Designing a minibinder against PodJL

Our target was the localization factor PodJL from Grimontia marina, possibly just one domain of it.

Target sequence: MRLLGRIYEEGLGVDKNYAIAFYYYLNAAEQGISEAQVAVALLYKQGLGVAQDYIYTIYWLEKSVDNGNTIGKYNLALLYRYGEGVDQNLTFSFDLFSEAAASGDVNSTYELAVMYESGLNN

Starting binder: DSSSSEDEEAKILIAIAIALLKAIRKLESSSDSEESRRQLRRLKKAFKRFQRKIKKSGEMDRFLEAKKKI

The site was mostly helical, running from Phe94 to Glu117 with Gly104 in a loop, and two helices of the binder lay against it. The binder had 70 residues, so any higher residue number belongs to the target. All structures and binding outcomes here were computed, and none was measured. Each mutant was built on the best design so far, the parent, and compared with it.

We began with Q39S and F50N in the binder's second helix. Gln39 hydrogen-bonded to the target's Asn107, and Phe50 rested on Ala113, Tyr116 and Glu117. Following these mutations, the complex showed severely impaired binding in the prediction. No reliable pose emerged. Trading a broad aromatic ring for a small amide plausibly cost packing, though the shorter serine could also have mattered.

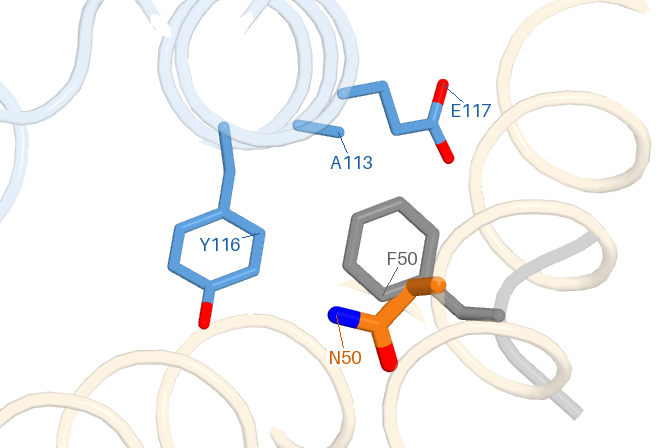
F50N is shown with target Ala113, Tyr116 and Glu117; in close-ups the old side chain is gray, the new one orange and the target's residues blue. The close-ups each come from a single predicted structure, whose polar contacts are dashed; a bond that most other predictions lack is treated as absent in the text.

Next came A23L and R49Y. Ala23, in the first helix, sat against Val106 and Thr109, while Arg49, in the second, formed a salt bridge with Glu117. For this mutant, we expected binding to be far weaker than the parent's. It could not be placed with confidence. Leucine may have crowded the alanine's space, and tyrosine had no positive charge to offer the glutamate.

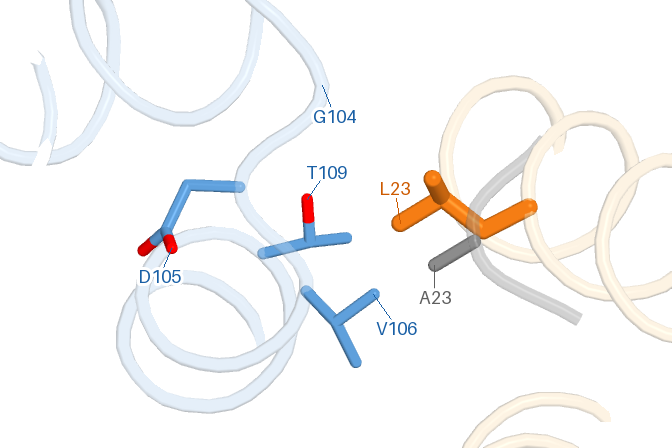
A23L is shown with target Gly104, Asp105, Val106 and Thr109.

L13M and L43P replaced leucines that touched Tyr116 and Tyr110, respectively. Engineered into the parent, they loosened predicted binding. Met13 still met Tyr116, and Pro43 touched Val106 as well as Tyr110. Elsewhere contacts shifted: Leu20 left Ala113, Ala23 left Thr109, and Lys26 moved its hydrogen bond from the backbone of Gly104 to that of Ser103. Proline disrupts helical hydrogen bonding, making it the likelier culprit.

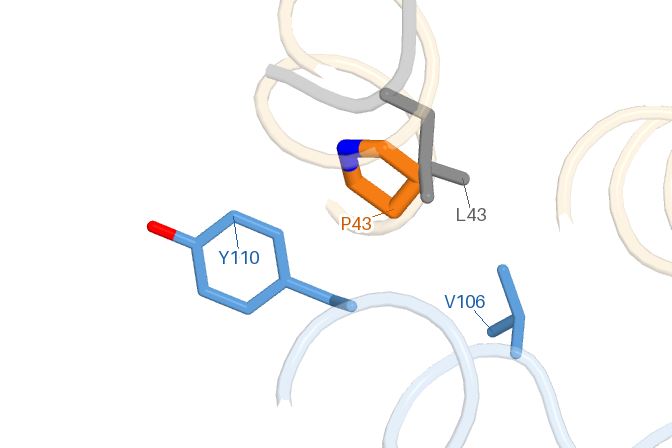
L43P is shown with target Val106 and Tyr110.

Then we had L27W and R42M. Leu27 leaned on Val106, and Arg42 lay against Tyr110 while hydrogen-bonding to Asn107. Modelled binding worsened sharply. Both new side chains kept the packing partners, and Leu43 picked up Val106, but the bond from position 42 to Asn107 disappeared. Losing that polar contact or accommodating a bulky tryptophan could have been responsible.

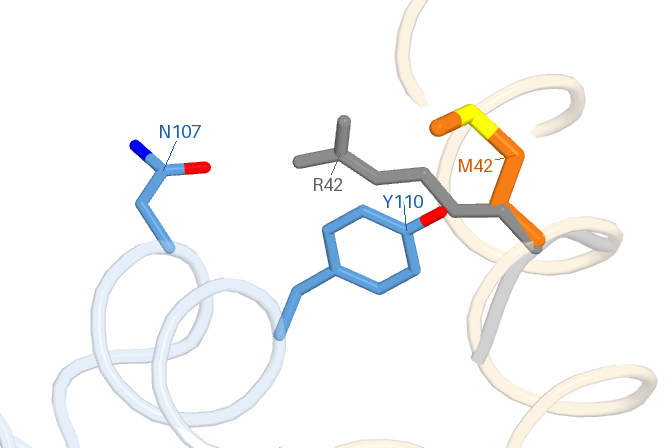
R42M is shown with target Asn107 and Tyr110.

A23M and R49F returned to the alanine beside Val106 and Thr109 and the arginine paired with Glu117. Given these mutations, predicted binding dropped steeply, and no dependable pose was found. Once again a longer side chain at 23 came with the loss of the charge at 49, so we could not separate the two.

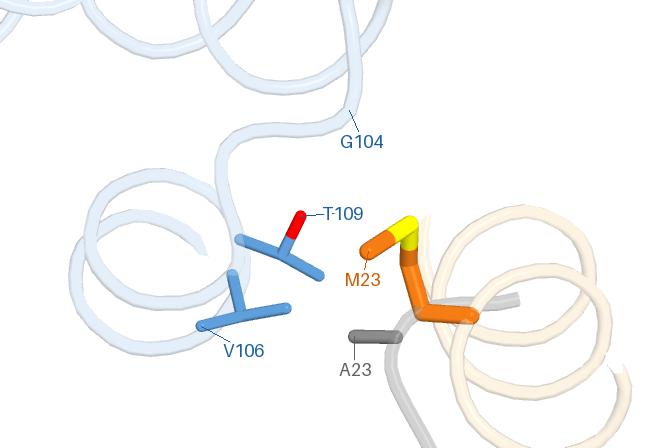
A23M is shown with target Gly104, Val106 and Thr109.

E9I and K26R lay toward opposite ends of the first helix. Glu9 touched and hydrogen-bonded to Tyr116, and Lys26 bonded to the backbone of Gly104. The modelled complex showed essentially unchanged binding. Ile9 only grazed Tyr116, whereas Arg26 kept the backbone bond and added packing on Gly104. Arginine apparently did the lysine's job, and the Glu9 bond looked dispensable.

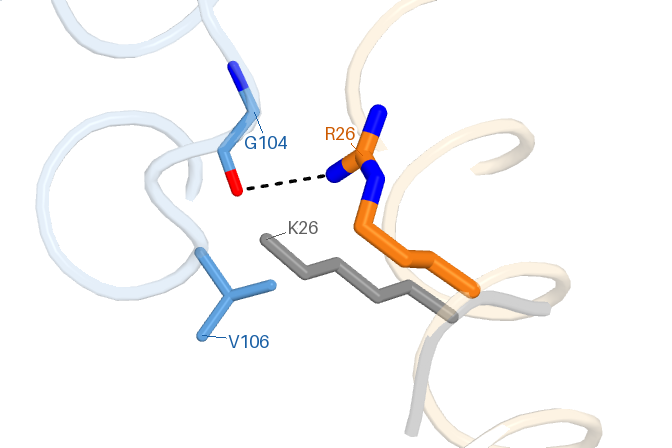
K26R is shown with target Gly104 and Val106.

The next mutant combined A23I, over Val106 and Thr109, with K53R, at a second-helix lysine that touched Glu117. We expected its binding to be much weaker than the parent's. Ile23 reached Gly104 too, and Arg53 moved over to pack on Leu120 and hydrogen-bond to Asn121. However, Lys26 lost its bond to Gly104 and Glu9 its packing on Tyr116. The extra bulk at 23 may have pushed the first helix out of place.

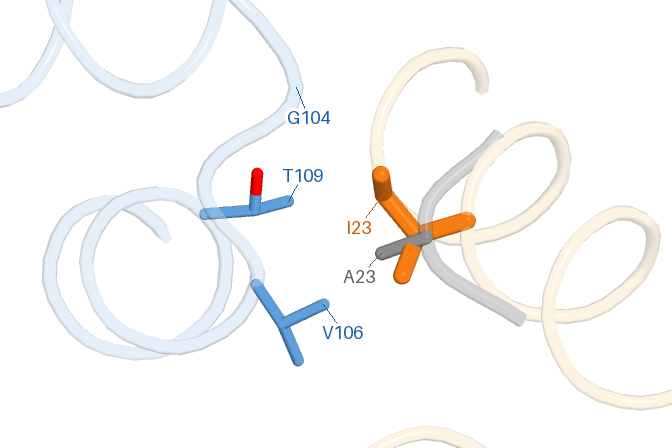
A23I is shown with target Gly104, Val106 and Thr109.

A23L and L27V changed two residues one turn apart, both in contact with Val106. Together they greatly loosened predicted binding, leaving no trustworthy pose. If leucine was too big at 23, shrinking its neighbour did not make room. Arg49 was intact this time, which strengthened the suspicion about position 23.

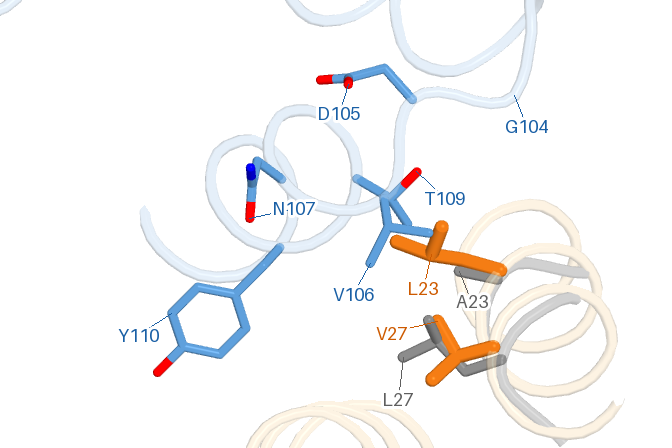
The A23L, L27V mutant is laid onto the parent's pose, with target Gly104, Asp105, Val106, Asn107, Thr109 and Tyr110.

With A23E and R42V, we replaced the alanine facing Val106 and Thr109 and the arginine contacting Asn107 and Tyr110. Computed binding worsened greatly, and the binder's position was uncertain. Burying a charge against Val106 would be costly, and valine could offer neither the arginine's reach nor its hydrogen bond.

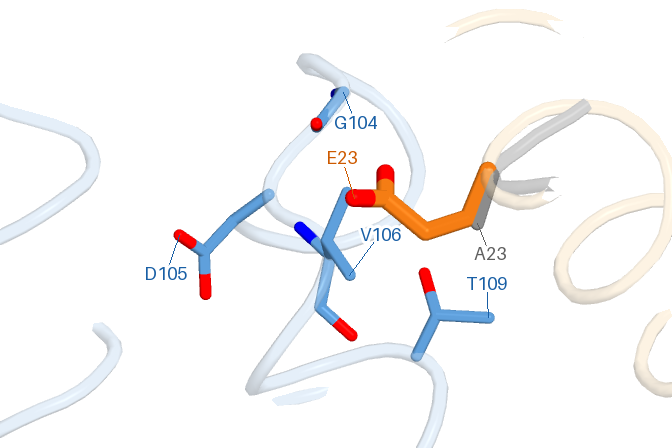
A23E is shown with target Gly104, Asp105, Val106 and Thr109, with the mutant laid onto the parent's pose.

L20S and A46Y involved one residue from each helix. Leu20 covered Thr109 and Ala113, while Ala46 only brushed Ala113. Predicted binding fell a long way. Tyr46 packed against Ala113 and Glu117, but Ser20 hardly reached Thr109. Ile16 also left Ala113, Glu9 stopped packing on Tyr116, and Arg42 lost its bond to Asn107. Serine probably left a hole in the hydrophobic centre, and the tyrosine may have wedged the surfaces apart.

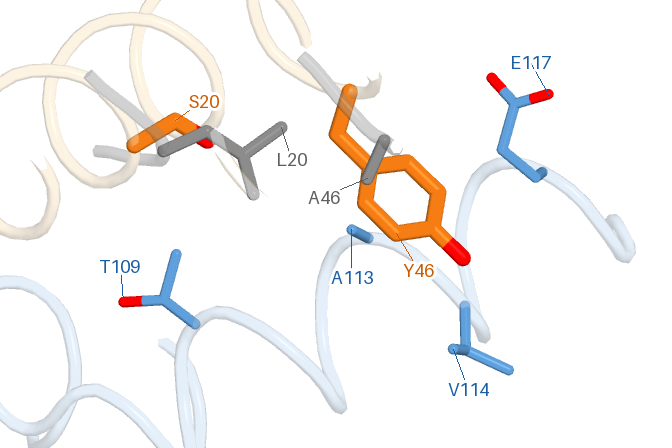
A46Y and L20S are shown with target Thr109, Ala113, Val114 and Glu117.

A23H and L43M altered the alanine on Val106 and Thr109 and the leucine on Tyr110. The complex showed heavily impaired binding in the model. His23 added Gly104 and a hydrogen bond to Thr109, and Met43 added Val106. Yet Leu20 lost Ala113, Lys26 lost Gly104, and Leu27 lost Val106. The histidine seemed to gain its contacts at the expense of its neighbours.

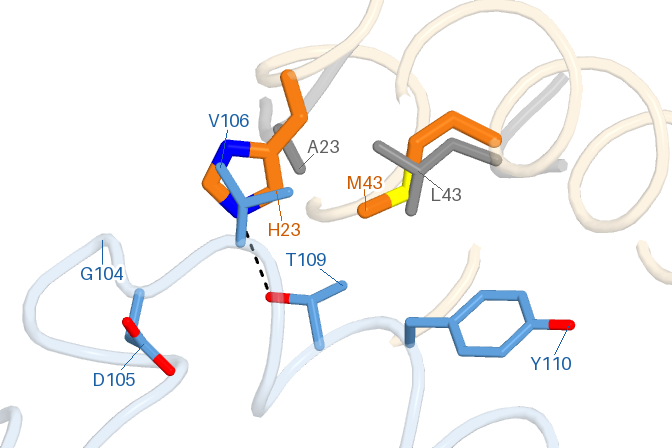
A23H and L43M are shown with target Gly104, Asp105, Val106, Thr109 and Tyr110.

R42I and R49N replaced two arginines, one serving Asn107 and Tyr110 and the other Glu117. We expected binding to be far weaker than the parent's, and no convincing pose appeared. Position 23 was untouched here, which suggested that at least one arginine mattered in its own right, for its length or its charge.

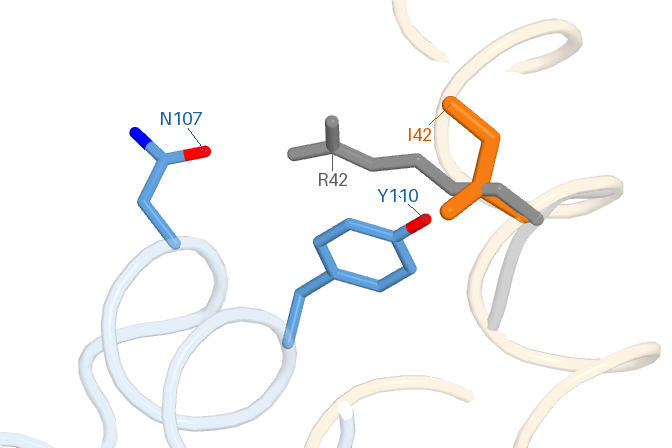
R42I is shown with target Asn107 and Tyr110, with the mutant laid onto the parent's pose.

Next were L20I and A23V, at the leucine on Thr109 and Ala113 and the alanine on Val106 and Thr109. These mutations roughly preserved predicted binding, and the parent stayed. Ile20 kept only Thr109, while Val23 added Gly104. Gln39 exchanged its bond to Asn107 for packing on Val106. So position 23 could take a little more bulk, at least alongside Ile20, and the Gln39 bond did not appear essential.

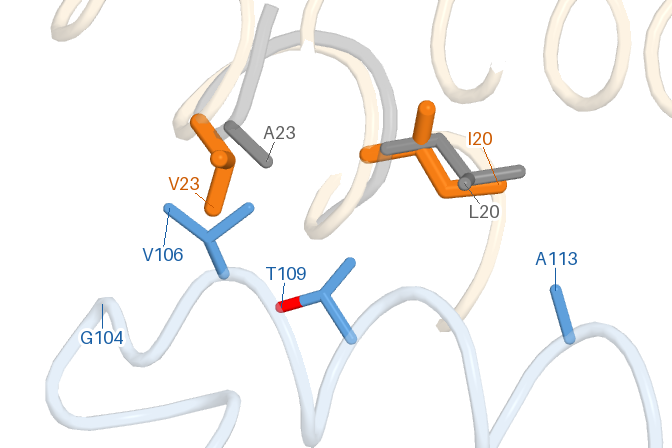
A23V and L20I are shown with target Gly104, Val106, Thr109 and Ala113.

L13V and F50Y changed two residues flanking Tyr116, with Phe50 also touching Ala113 and Glu117. Modelled binding held. Val13 barely reached Tyr116, and Tyr50 left it, but stayed on Ala113 and Glu117 and hydrogen-bonded to the Ala113 backbone. Keeping an aromatic ring at 50 was apparently enough.

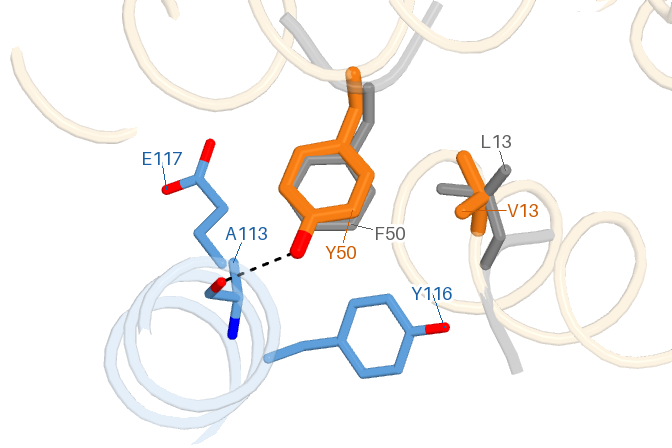
F50Y and L13V are shown with target Ala113, Tyr116 and Glu117.

L20S then came with Q39V, removing the leucine on Thr109 and Ala113 and the glutamine bonded to Asn107. Predicted binding dropped sharply, with no well-defined pose. Since the glutamine's bond had been lost before at no evident cost, suspicion fell more on the small, polar serine, though valine is also a poor helix former.

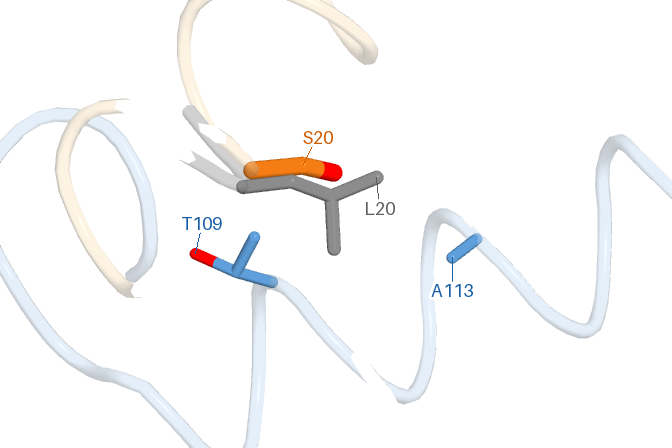
L20S is shown with target Thr109 and Ala113.

E9D and L13A shortened two side chains that touched Tyr116, the glutamate also hydrogen-bonding to it. The complex showed about the same computed binding. Asp9 bonded to Tyr116 through its own backbone, and Ala13 still touched the tyrosine. Leu43 gained Val106, and Lys53 left Glu117. This end of the first helix seemed forgiving.

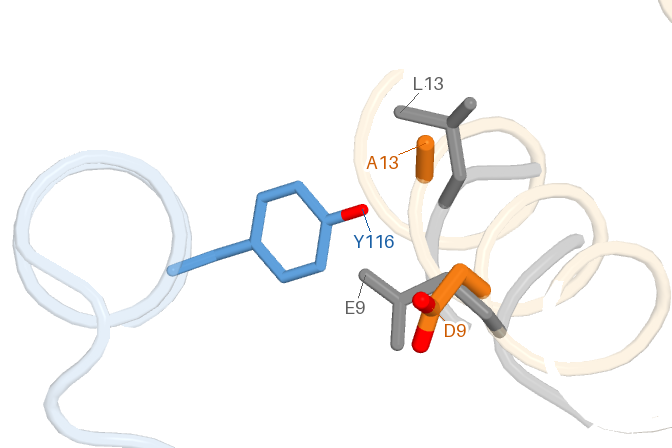
E9D and L13A are shown with target Tyr116.

E9D appeared again with A19Y. Glu9 was the hydrogen-bonding partner of Tyr116, and Ala19, in the middle of the first helix, only skimmed Thr109. We expected binding to be stronger than the parent's, and this mutant became the new parent, carrying both mutations forward. Asp9 scarcely touched Tyr116, but Tyr19 spread over Ala101, Ala102 and Leu112, and Ile16 gained Leu112. The ring probably helped by covering a hydrophobic patch that alanine could not reach, though it was never tried alone.

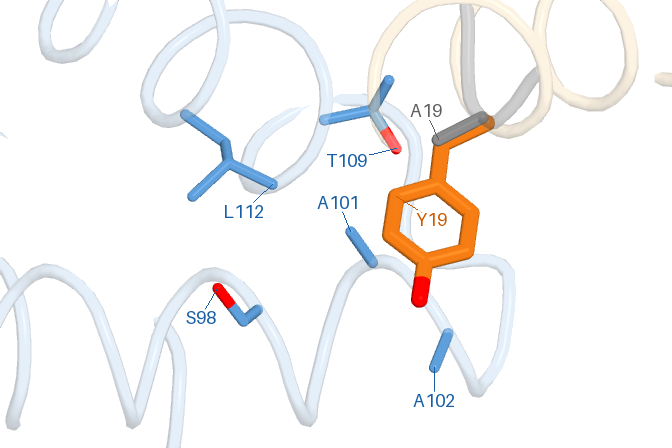
A19Y is shown with target Ser98, Ala101, Ala102, Thr109 and Leu112.

Onto that parent went A15T in the first helix and A46I in the second, where neither alanine had a steady contact with the target. The mutations tightened predicted binding, and both were kept. Thr15 still made no consistent contact, whereas Ile46 nestled against Ala113, Val114 and Glu117, and Lys53 let go of Glu117. Isoleucine most likely filled a gap between the surfaces, although a contribution from threonine could not be excluded.

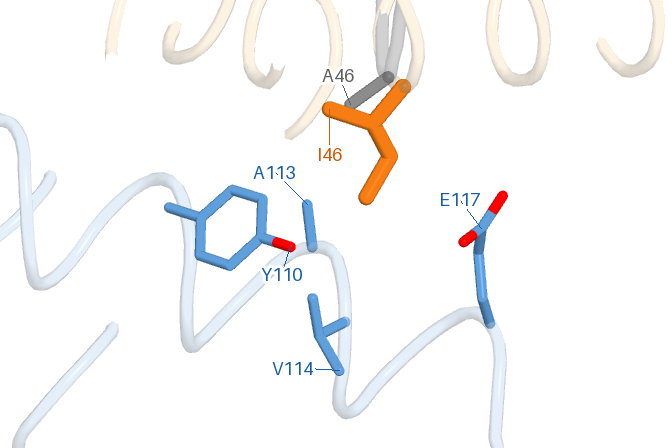
A46I is shown with target Tyr110, Ala113, Val114 and Glu117.

That mutant was the best overall. It carried E9D, A15T, A19Y and A46I, had a confidently modelled interface, and was predicted to bind better than the starting design.

Final binder: DSSSSEDEDAKILITIAIYLLKAIRKLESSSDSEESRRQLRRLKKIFKRFQRKIKKSGEMDRFLEAKKKI

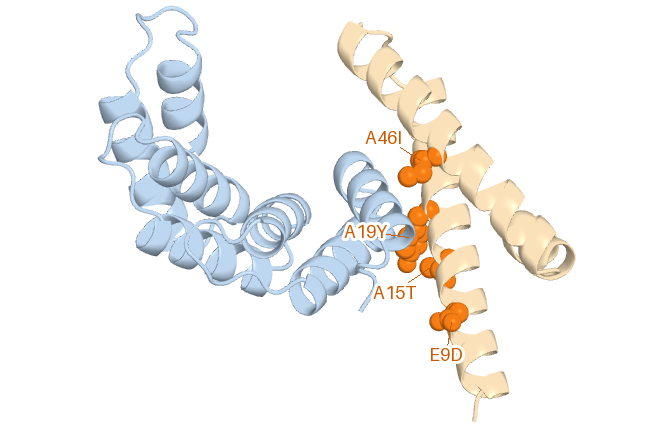
The whole final complex is shown with the target in pale blue, the binder in pale orange and the side chains that differ from the start as orange spheres.

So what did this target want? With mutations always paired, the lessons are inferences, but the predictions favored a hydrophobic centre over the target's Thr109, Leu112, Ala113 and Tyr116. The binder supplied it through Ile12, Ile16, leucine or isoleucine at 20, and phenylalanine or tyrosine at 50, with Leu27 on Val106 and Leu43 on Tyr110. The gains came with filling unused space: tyrosine at 19, toward Ala101, Ala102 and Leu112, and isoleucine at 46, toward Ala113 and Val114.

Around that centre, the predictions favored lysine or arginine at 26 for the Gly104 backbone, Arg49 for its salt bridge to Glu117, and Arg42 along Tyr110, although its bond to Asn107 was absent from the final model. Gln39 was worth keeping beside Asn107, while positions 9 and 13 tolerated several side chains. The predictions disfavored anything larger than valine at 23, small polar residues at 20 or 50, proline at 43, and uncharged replacements for Arg42 or Arg49.